Interviewer: The target is bacterioferritin, with this sequence: MKGDPGLIDTLNSLLADELTAINQYMVHAEMCEGWGYDKLYDSFKKRSIDEMKHAETLIERIVFLEGNPTVSELRKFSIGADVPGQLKGDLGLEMHGIKTYNAAIKQAGDVNDFATREILETILRQEDEHVDEIEELQDQIEQMGLQIFLSTQL

The starting minibinder is: MSAKMRRLKELKDEFLATLKRVKEAQERGDEAATEALIDKVEEILQAWMRVFQTMNADDLLEWFRSQ

Backbone model:
């Protein structure tokens, strides 16, 4: 099915953002594993895997619309040297993702591609869950302090 | 193994080695070395993304399936 060229460009922009998140979350997961925080490793790796599933979904939709999946845009990474810095950088990627997915959902509706809109809405709900998870960890650090929080992440 | 997959493996090996150096610098309290090594991690990720820029849909899906 031949899709709207502007929507395909937007889907490729989302794909670039997903690839950025995949790699940043995996770096943070590996850093946490190296520090011995196995619970944070598991959580951050799972989030990276969720973003891989989003990227696969975007690639499949772009191909169905007769577009070419591309990484047209390089976004700078924000690698945190400690857990609070990692959470801040990762929340920044999630909040950017929510903004861009909301805009893409409107665009898909505007060009009468409601199947793409439904796909993007499903991904957006998962991004909301990621924000909730990150903010919960930030709240725990605020409430109990970093060292006590980290002791719960072994 | 394709040239692209071999390059990604080389970058992964360099990335993991650099992360080990980040941990060692942090353990000795060397903030300047830590910052420089984090910058290097970011450079490796940019090189990784440039490999992804050369990949078609089949290459990308193959990589995801291998994770």
């Amino acid at each position: 099915m031949k899709g709207d060229p502007g929507l395909i460009d937007t889907l490729n922009s989302l794909l670039a953002d997903e690839l950025t998140a995949i790699n940043q979350y995996m770096v943070h997961a590996e850093m946490c594993e190296g520090w011995g925080y196995d619970k944070l490793y598991d959580s951050f790796k799972k989030r990276s895997i969720d973003e891989m599933k989003h990227a696969e979904t975007l690639i499949e939709r772009i191909v169905f619309l007769e577009g070419n999946p591309t990484v047209s845009e390089l976004r700078k990474f924000s690698i945190g040297a400690d857990v609070p810095g990692q959470l801040k950088g990762d929340l920044g990627l999630e909040m950017h993702g929510i903004k861009t997915y909301n805009a893409a959902i409107k665009q898909a509706g505007d060009v009468n591609d409601f199947a793409t809109r439904e796909i993007l809405e499903t991904i957006l709900r998962q991004e909301d869950e990621h924000v909730d998870e990150i903010e919960e960890l930030q709240d725990q650090i605020e409430q109990m302090g970093l060292q006590i929080f980290l002791s719960t992440q072994l | 193994m394709s040239a692209k997959m071999r390059r990604l493996k080389e970058l992964k090996d360099e990335f993991l080695a650099t992360l080990k150096r980040v941990k060692e610098a942090q353990e000795r309290g060397d903030e300047a070395a830590t910052e420089a090594l984090i910058d290097k991690v970011e450079e490796i990720l940019q090189a990784w993304m440039r490999v992804f820029q050369t990949m078609n849909a089949d290459d990308l899906l193959e990589w995801f399936r291998s994770q």

Designer: All structures and binding outcomes here are computed predictions, not measurements.

Interviewer: The first step makes Gln26→Val and Phe52→Pro in the binder. How does this variant bind compared with its parent, the starting design?

Designer: It is predicted to bind far more weakly. Val26 gives up hydrogen bonds to the target's Trp35 and Ala81 backbone, resting instead against Met31, Gly34 and Trp35. Pro52 loses the phenylalanine's contact with target Leu19. Proline may also distort the binder's second helix, though the two substitutions cannot be separated here.

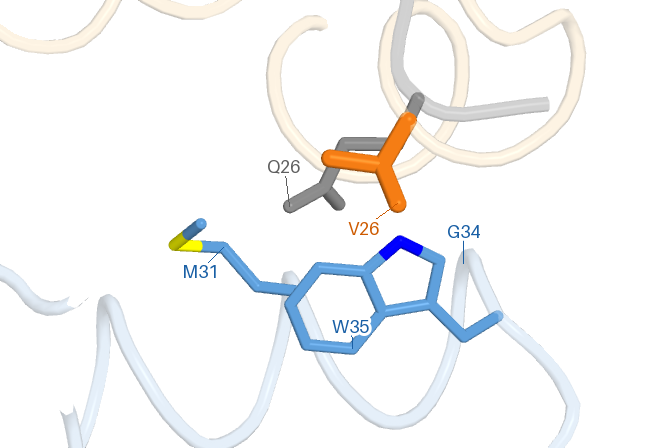
Gln26→Val near target Met31, Gly34 and Trp35, with the old binder overlaid on the new pose (old side chain gray, new orange, target blue). Only one of the repeated predictions is pictured each time, with dashes for its possible hydrogen bonds; the text goes by what most predictions agree on, which may be fewer bonds.

Interviewer: Do Gln46→Trp and Leu61→Tyr help or hurt?

Designer: They hurt predicted binding. Trp46 leaves the target's Arg75 backbone and Phe77 to lie against Lys76. Tyr61, in the third helix, keeps target Ile59 but loses Glu56. Nearby, binder Phe64 comes away from target Leu19 and Ile22, suggesting that this helix sits less well.

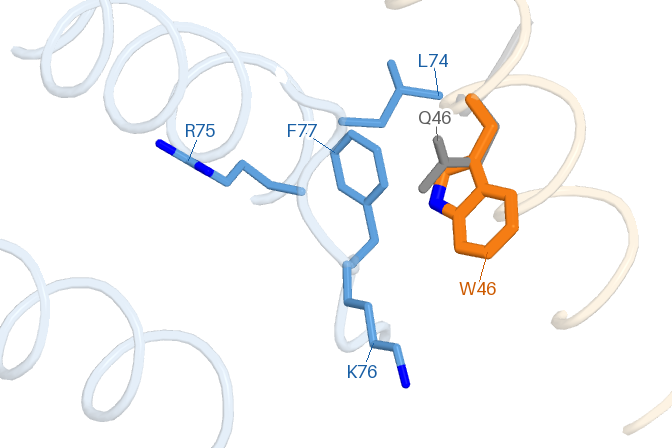
Gln46→Trp beside target Leu74, Arg75, Lys76 and Phe77.

Interviewer: Do Glu42→Leu and Phe64→Arg make the binder stickier?

Designer: No, it is modelled as far less sticky, with no reliable bound arrangement. In the parent, Glu42 hydrogen-bonds to the target's Ile79 backbone, which a leucine side chain cannot do. Phe64 covers a largely nonpolar target patch including Leu19, Ile22, Met52 and Ile59, where burying a charge could be costly.

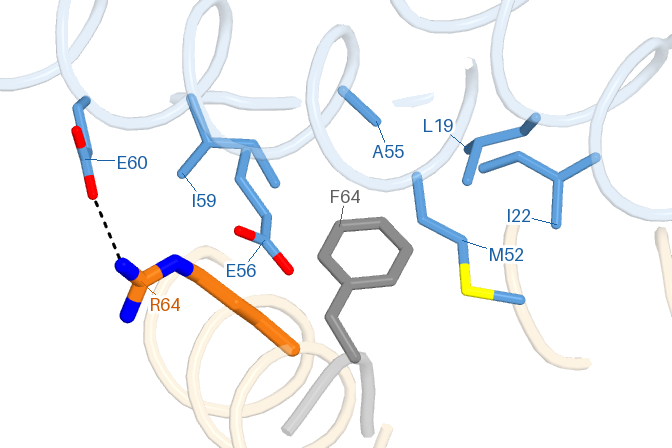
Phe64→Arg among target residues including Leu19, Ile22, Met52 and Ile59.

Interviewer: True or false: with Leu45→Ile and Leu61→Asp, the variant and parent bind about equally.

Designer: False; predicted binding is far worse. Ile45 still meets target Val27, Phe77 and Ile79. Asp61 loses target Glu56 and Ile59, and binder Phe64 again slips off target Leu19 and Ile22. Repulsion between the aspartate and Glu56 may contribute.

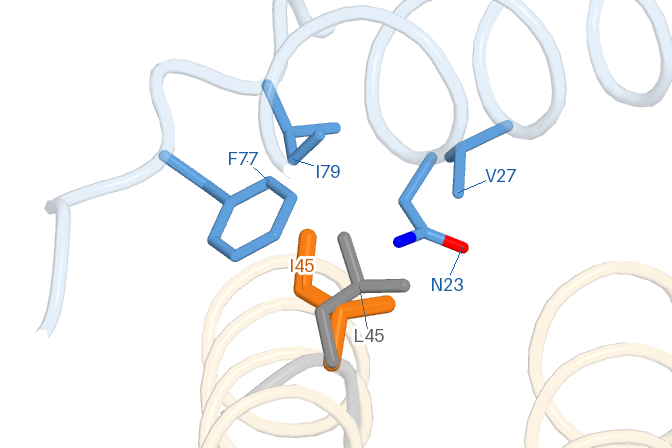
Leu45→Ile with target Asn23, Val27, Phe77 and Ile79.

Interviewer: Does a variant with Glu42→His and Leu61→Ala retain less affinity than the parent?

Designer: Yes, its computed affinity is far lower, so the starting design remains the parent. His42 hydrogen-bonds to the target backbone at Phe77 instead of Ile79. Ala61 makes no lasting contact, and binder Phe64 loses the same partners as before. Either substitution could be responsible.

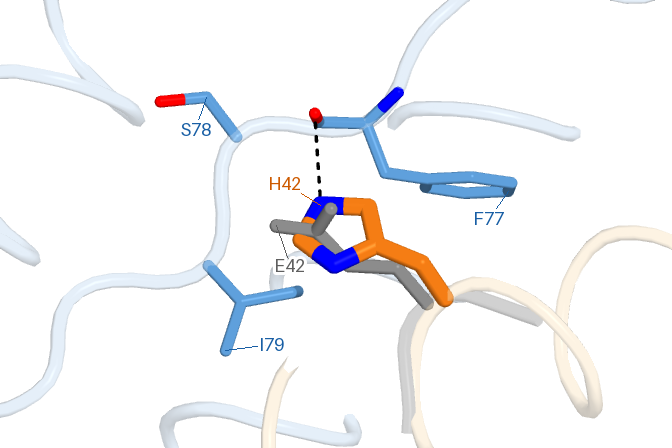
Glu42→His beside target Phe77, Ser78 and Ile79.

Interviewer: How does binding compare after Leu19→Ile and Phe64→Leu?

Designer: It is predicted to be far tighter, and this variant becomes the parent. Ile19, in the first helix, keeps target Met31 but drops Glu30. Leu64 covers a smaller target patch: Met52, Ala55 and Glu56. Meanwhile, binder Phe15 and Arg50 reach target Met26 and Leu74 respectively, and binder Arg65 forms a salt bridge with target Glu56. A smaller nonpolar residue at 64 may let the helices settle better, but the gain belongs to the pair.

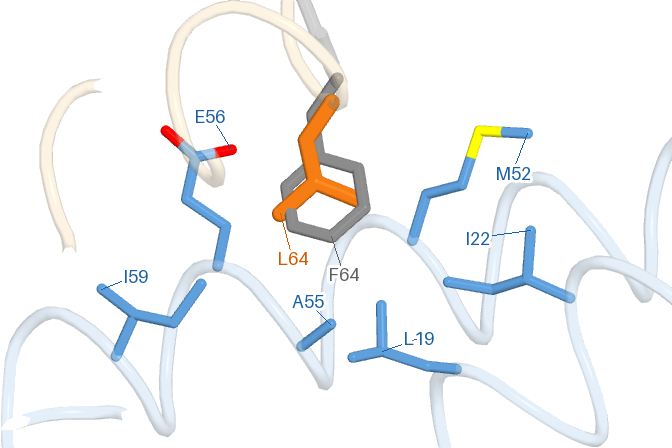
Phe64→Leu among target residues including Met52, Ala55 and Glu56.

Interviewer: Do Phe15→Arg and Lys23→Leu help or hurt?

Designer: They help predicted binding, and both carry forward. Arg15 stays against target Val27 and forms a salt bridge with Glu30, a site that suits a long side chain with a positive tip. Further along the first helix, Leu23 gives up a hydrogen bond to the target's Gly34 backbone and lies against Gly34 and Trp35. Binder Phe52 also reaches target Val71.

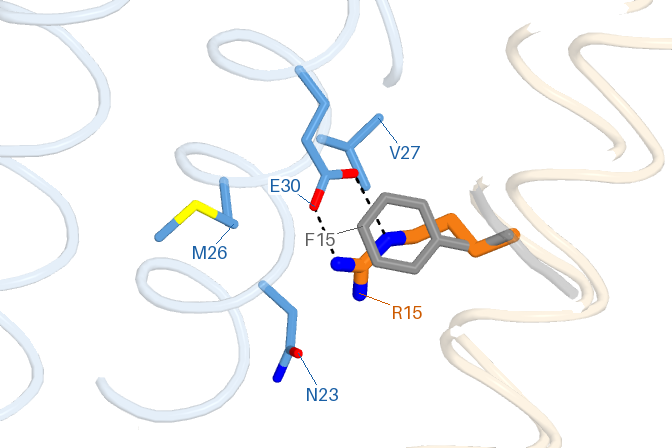
Phe15→Arg with target Asn23, Met26, Val27 and Glu30.

Interviewer: Is the binder stickier with Lys40→Arg and Trp48→Thr?

Designer: Yes, it is modelled as stickier and becomes the parent. Both positions lie in the second helix. Neither residue at 40 holds a contact with the target, and Thr48 only grazes target Asn23, where the tryptophan rests in the old parent. These contacts do not explain the gain.

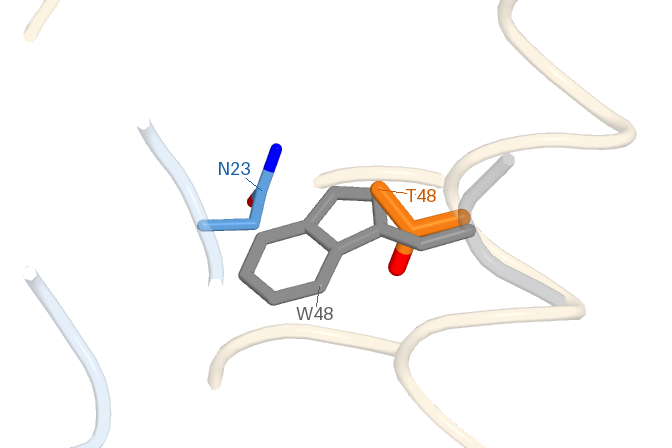
Trp48→Thr near target Asn23.

Interviewer: True or false: Arg15→Pro with Glu42→Met leaves binding about equal.

Designer: False; the variant is predicted to bind worse. Pro15 loses target Val27 and the Glu30 salt bridge, and may disturb the first helix. Met42 still touches target Phe77 and Ile79 but lacks the hydrogen bond to the Ile79 backbone. Both losses could matter.

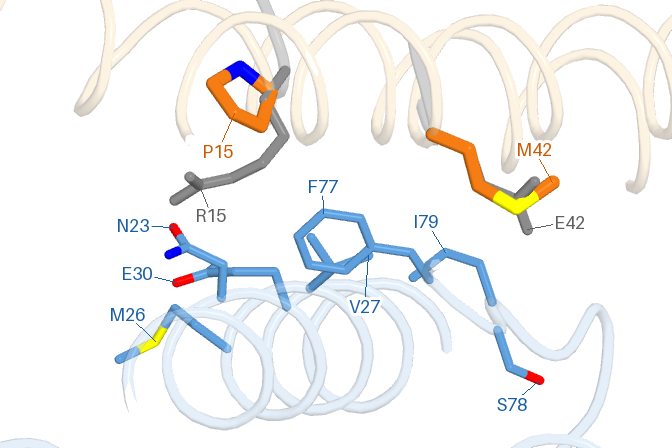
Glu42→Met and Arg15→Pro with target residues including Val27, Glu30, Phe77 and Ile79.

Interviewer: Is less affinity retained with Gln26→Val and Gln53→Ser?

Designer: No, expected affinity is about the same, and the parent stays. The shorter side chains lose hydrogen bonds to target Trp35 and the backbones of Ala81 and Val71, while binder Leu23 gains target Met31. Those bonds seem dispensable here. That makes proline the likelier cause of the first step's loss, although the parent differs.

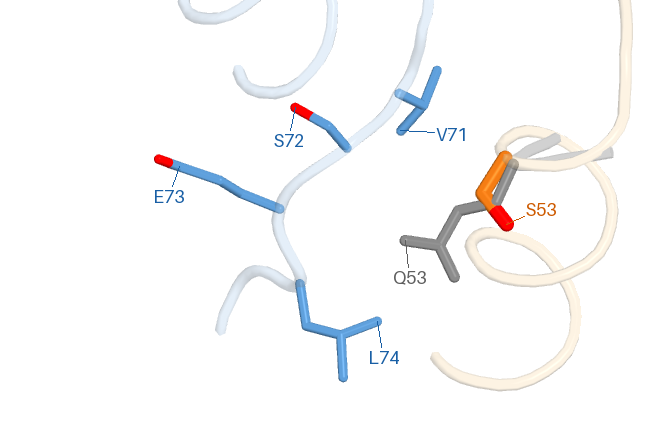
Gln53→Ser beside target Val71, Ser72, Glu73 and Leu74.

Interviewer: How does a variant with Leu45→Val and Thr48→Ile compare?

Designer: It is predicted to bind much as the parent does. Val45 keeps target Phe77 but no longer reaches Val27 or Ile79, and Ile48 still only brushes target Asn23. Binder Arg15 gains a hydrogen bond to that asparagine, which might offset the lost packing.

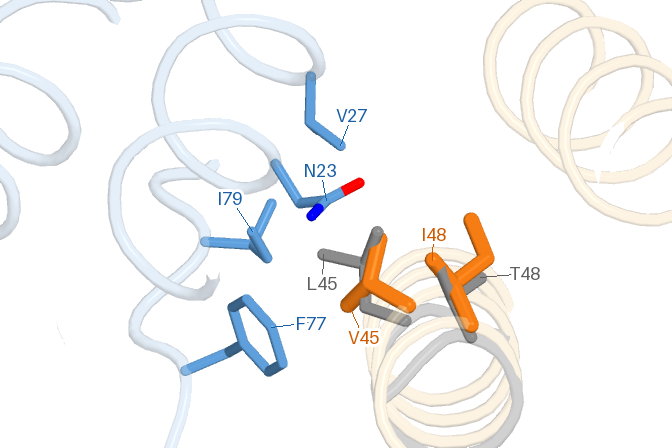
Leu45→Val and Thr48→Ile with target Asn23, Val27, Phe77 and Ile79.

Interviewer: Do Arg15→Met and Leu23→Lys help or hurt?

Designer: Neither, according to the prediction. Met15 keeps target Val27 without the Glu30 salt bridge. Lys23 restores the hydrogen bond to the target's Gly34 backbone while still touching Trp35. One polar contact may compensate for the other, or neither may contribute much.

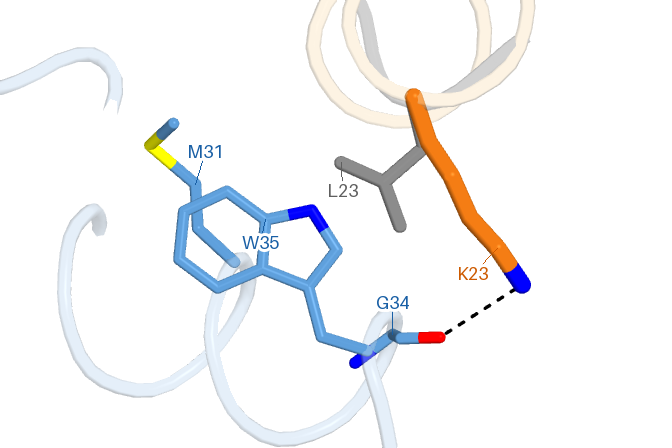
Leu23→Lys near target Met31, Gly34 and Trp35.

Interviewer: Do Leu45→Val and Leu60→Phe make it stickier?

Designer: No, it is modelled as about equally sticky. The ring of Phe60 extends beyond target Ile59 to Leu19, Pro69 and Val71. However, Val45 again keeps only target Phe77, and binder Gln46 loses its bond to the target's Arg75 backbone. Gains and losses may cancel.

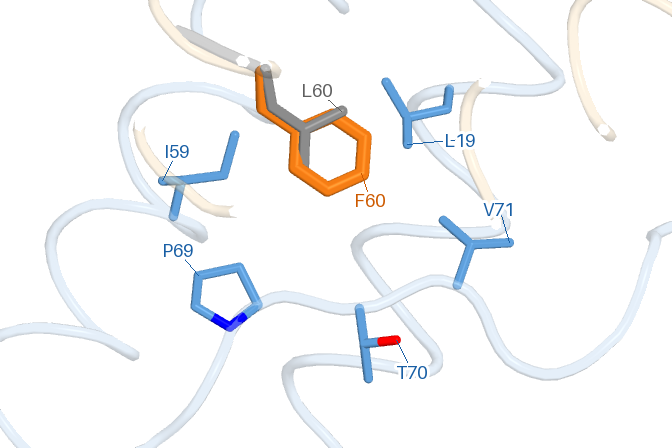
Leu60→Phe with target Leu19, Ile59, Pro69, Thr70 and Val71.

Interviewer: True or false: a variant with Leu61→Ala and Arg65→Val binds about as well as the parent.

Designer: True, as predicted. Ala61 loses target Glu56 and Ile59, and Val65 gives up salt bridges to target Glu56 and Glu60. The contacts do not explain why this costs so little. The earlier loss involving Ala61 may therefore reflect the accompanying His42, or a parent that still has Phe64.

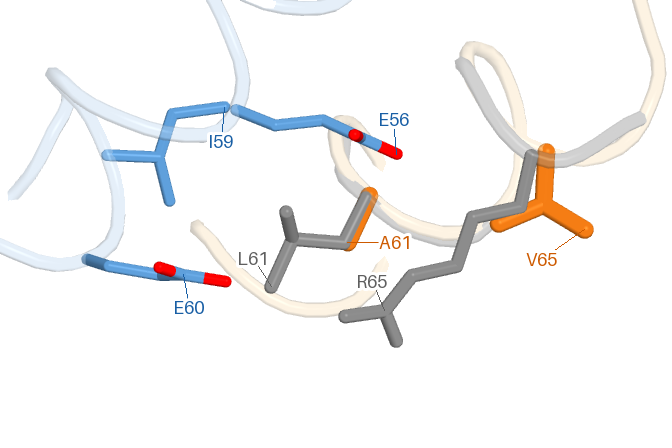
Arg65→Val and Leu61→Ala beside target Glu56, Ile59 and Glu60.

Interviewer: Does the binder retain less affinity with Gln46→Trp and Leu61→Met?

Designer: No, computed affinity is about the same. Trp46 trades the target's Arg75 backbone and Phe77 for Leu74. Flexible Met61 preserves contact with target Glu56 and Ile59, though binder Arg65 loses its bridge to that glutamate. Since Trp46 is tolerated here, the second step's loss may owe more to Tyr61 or to the different parent.

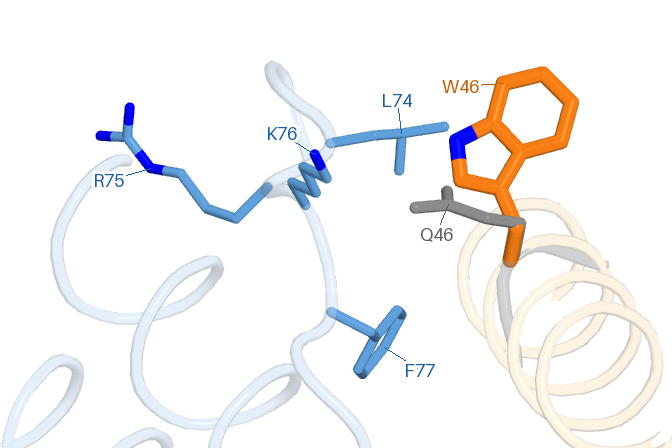
Gln46→Trp with target Leu74, Arg75, Lys76 and Phe77.

Interviewer: How does binding compare after Val41→Met and Gln53→Ser?

Designer: It is expected to roughly match the parent's. Met41, in the second helix, meets target Val27 just as valine does. Ser53 touches target Val71 but loses the backbone hydrogen bond and Leu74, again suggesting that glutamine is optional there.

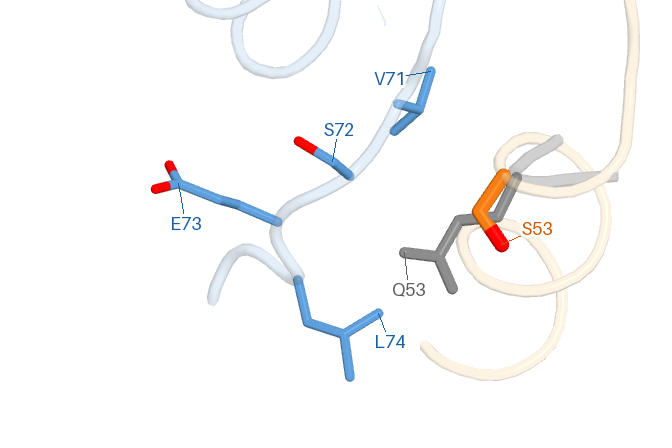
Gln53→Ser near target Val71, Ser72, Glu73 and Leu74.

Interviewer: Do Val22→Ile and Ala32→Glu help or hurt?

Designer: Neither; predicted binding is about the same. Valine and isoleucine at 22 both merely skim target Met31, and position 32 has no lasting target contact either way. Such peripheral positions probably have little influence.

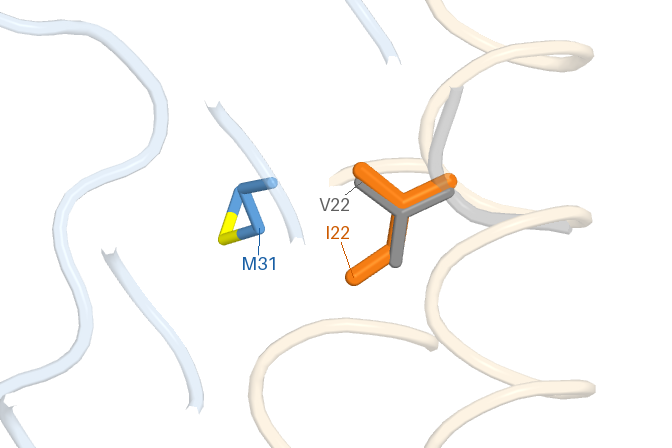
Val22→Ile near target Met31.

Interviewer: Which design is best overall?

Designer: The parent from the eighth step, which is predicted to bind far better than the start. It carries Phe15→Arg, Leu19→Ile, Lys23→Leu, Lys40→Arg, Trp48→Thr and Phe64→Leu: MSAKMRRLKELKDERLATIKRVLEAQERGDEAATEALIDRVEEILQATMRVFQTMNADDLLEWLRSQ

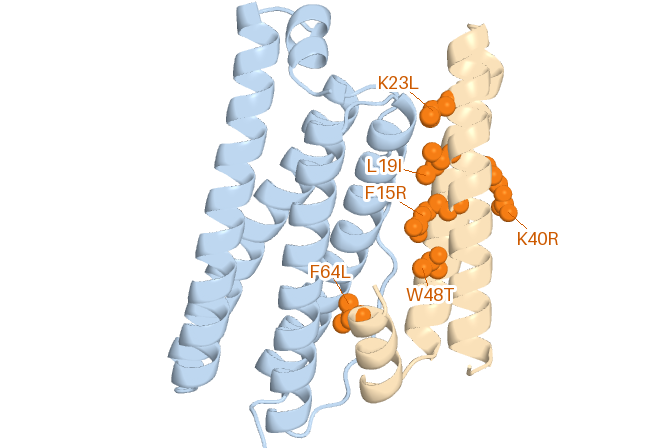
The final complex, with the target pale blue, the binder pale orange and side chains that differ from the start as orange spheres.

Interviewer: What does this target want from a binder?

Designer: The predictions favor moderately sized nonpolar side chains across three helices. Binder Ile19 and Leu23 cover the target from Val27 to Trp35. Binder Leu45, Met49 and Phe52 meet target Leu19, Val27 and the loop bearing Val71, Phe77 and Ile79. Binder Leu60, Leu61 and Leu64 line the target helix from Met52 to Ile59. The largest gain pairs Leu64 with Ile19, and another pairs the small Thr48 with Arg40.

At binder position 15, the predictions favor a long, flexible side chain reaching target Val27, either arginine or methionine. They also favor keeping binder Glu42, which bonds to the target's Ile79 backbone: every variant replacing it fares worse, though always alongside another substitution. The binder's polar contacts at 26, 46, 53 and 65 appear more negotiable.

The choices to avoid are proline within the contacting helices, arginine at 64, and aspartate or tyrosine at 61. Because the substitutions all come in pairs, each of these single-residue preferences remains an inference.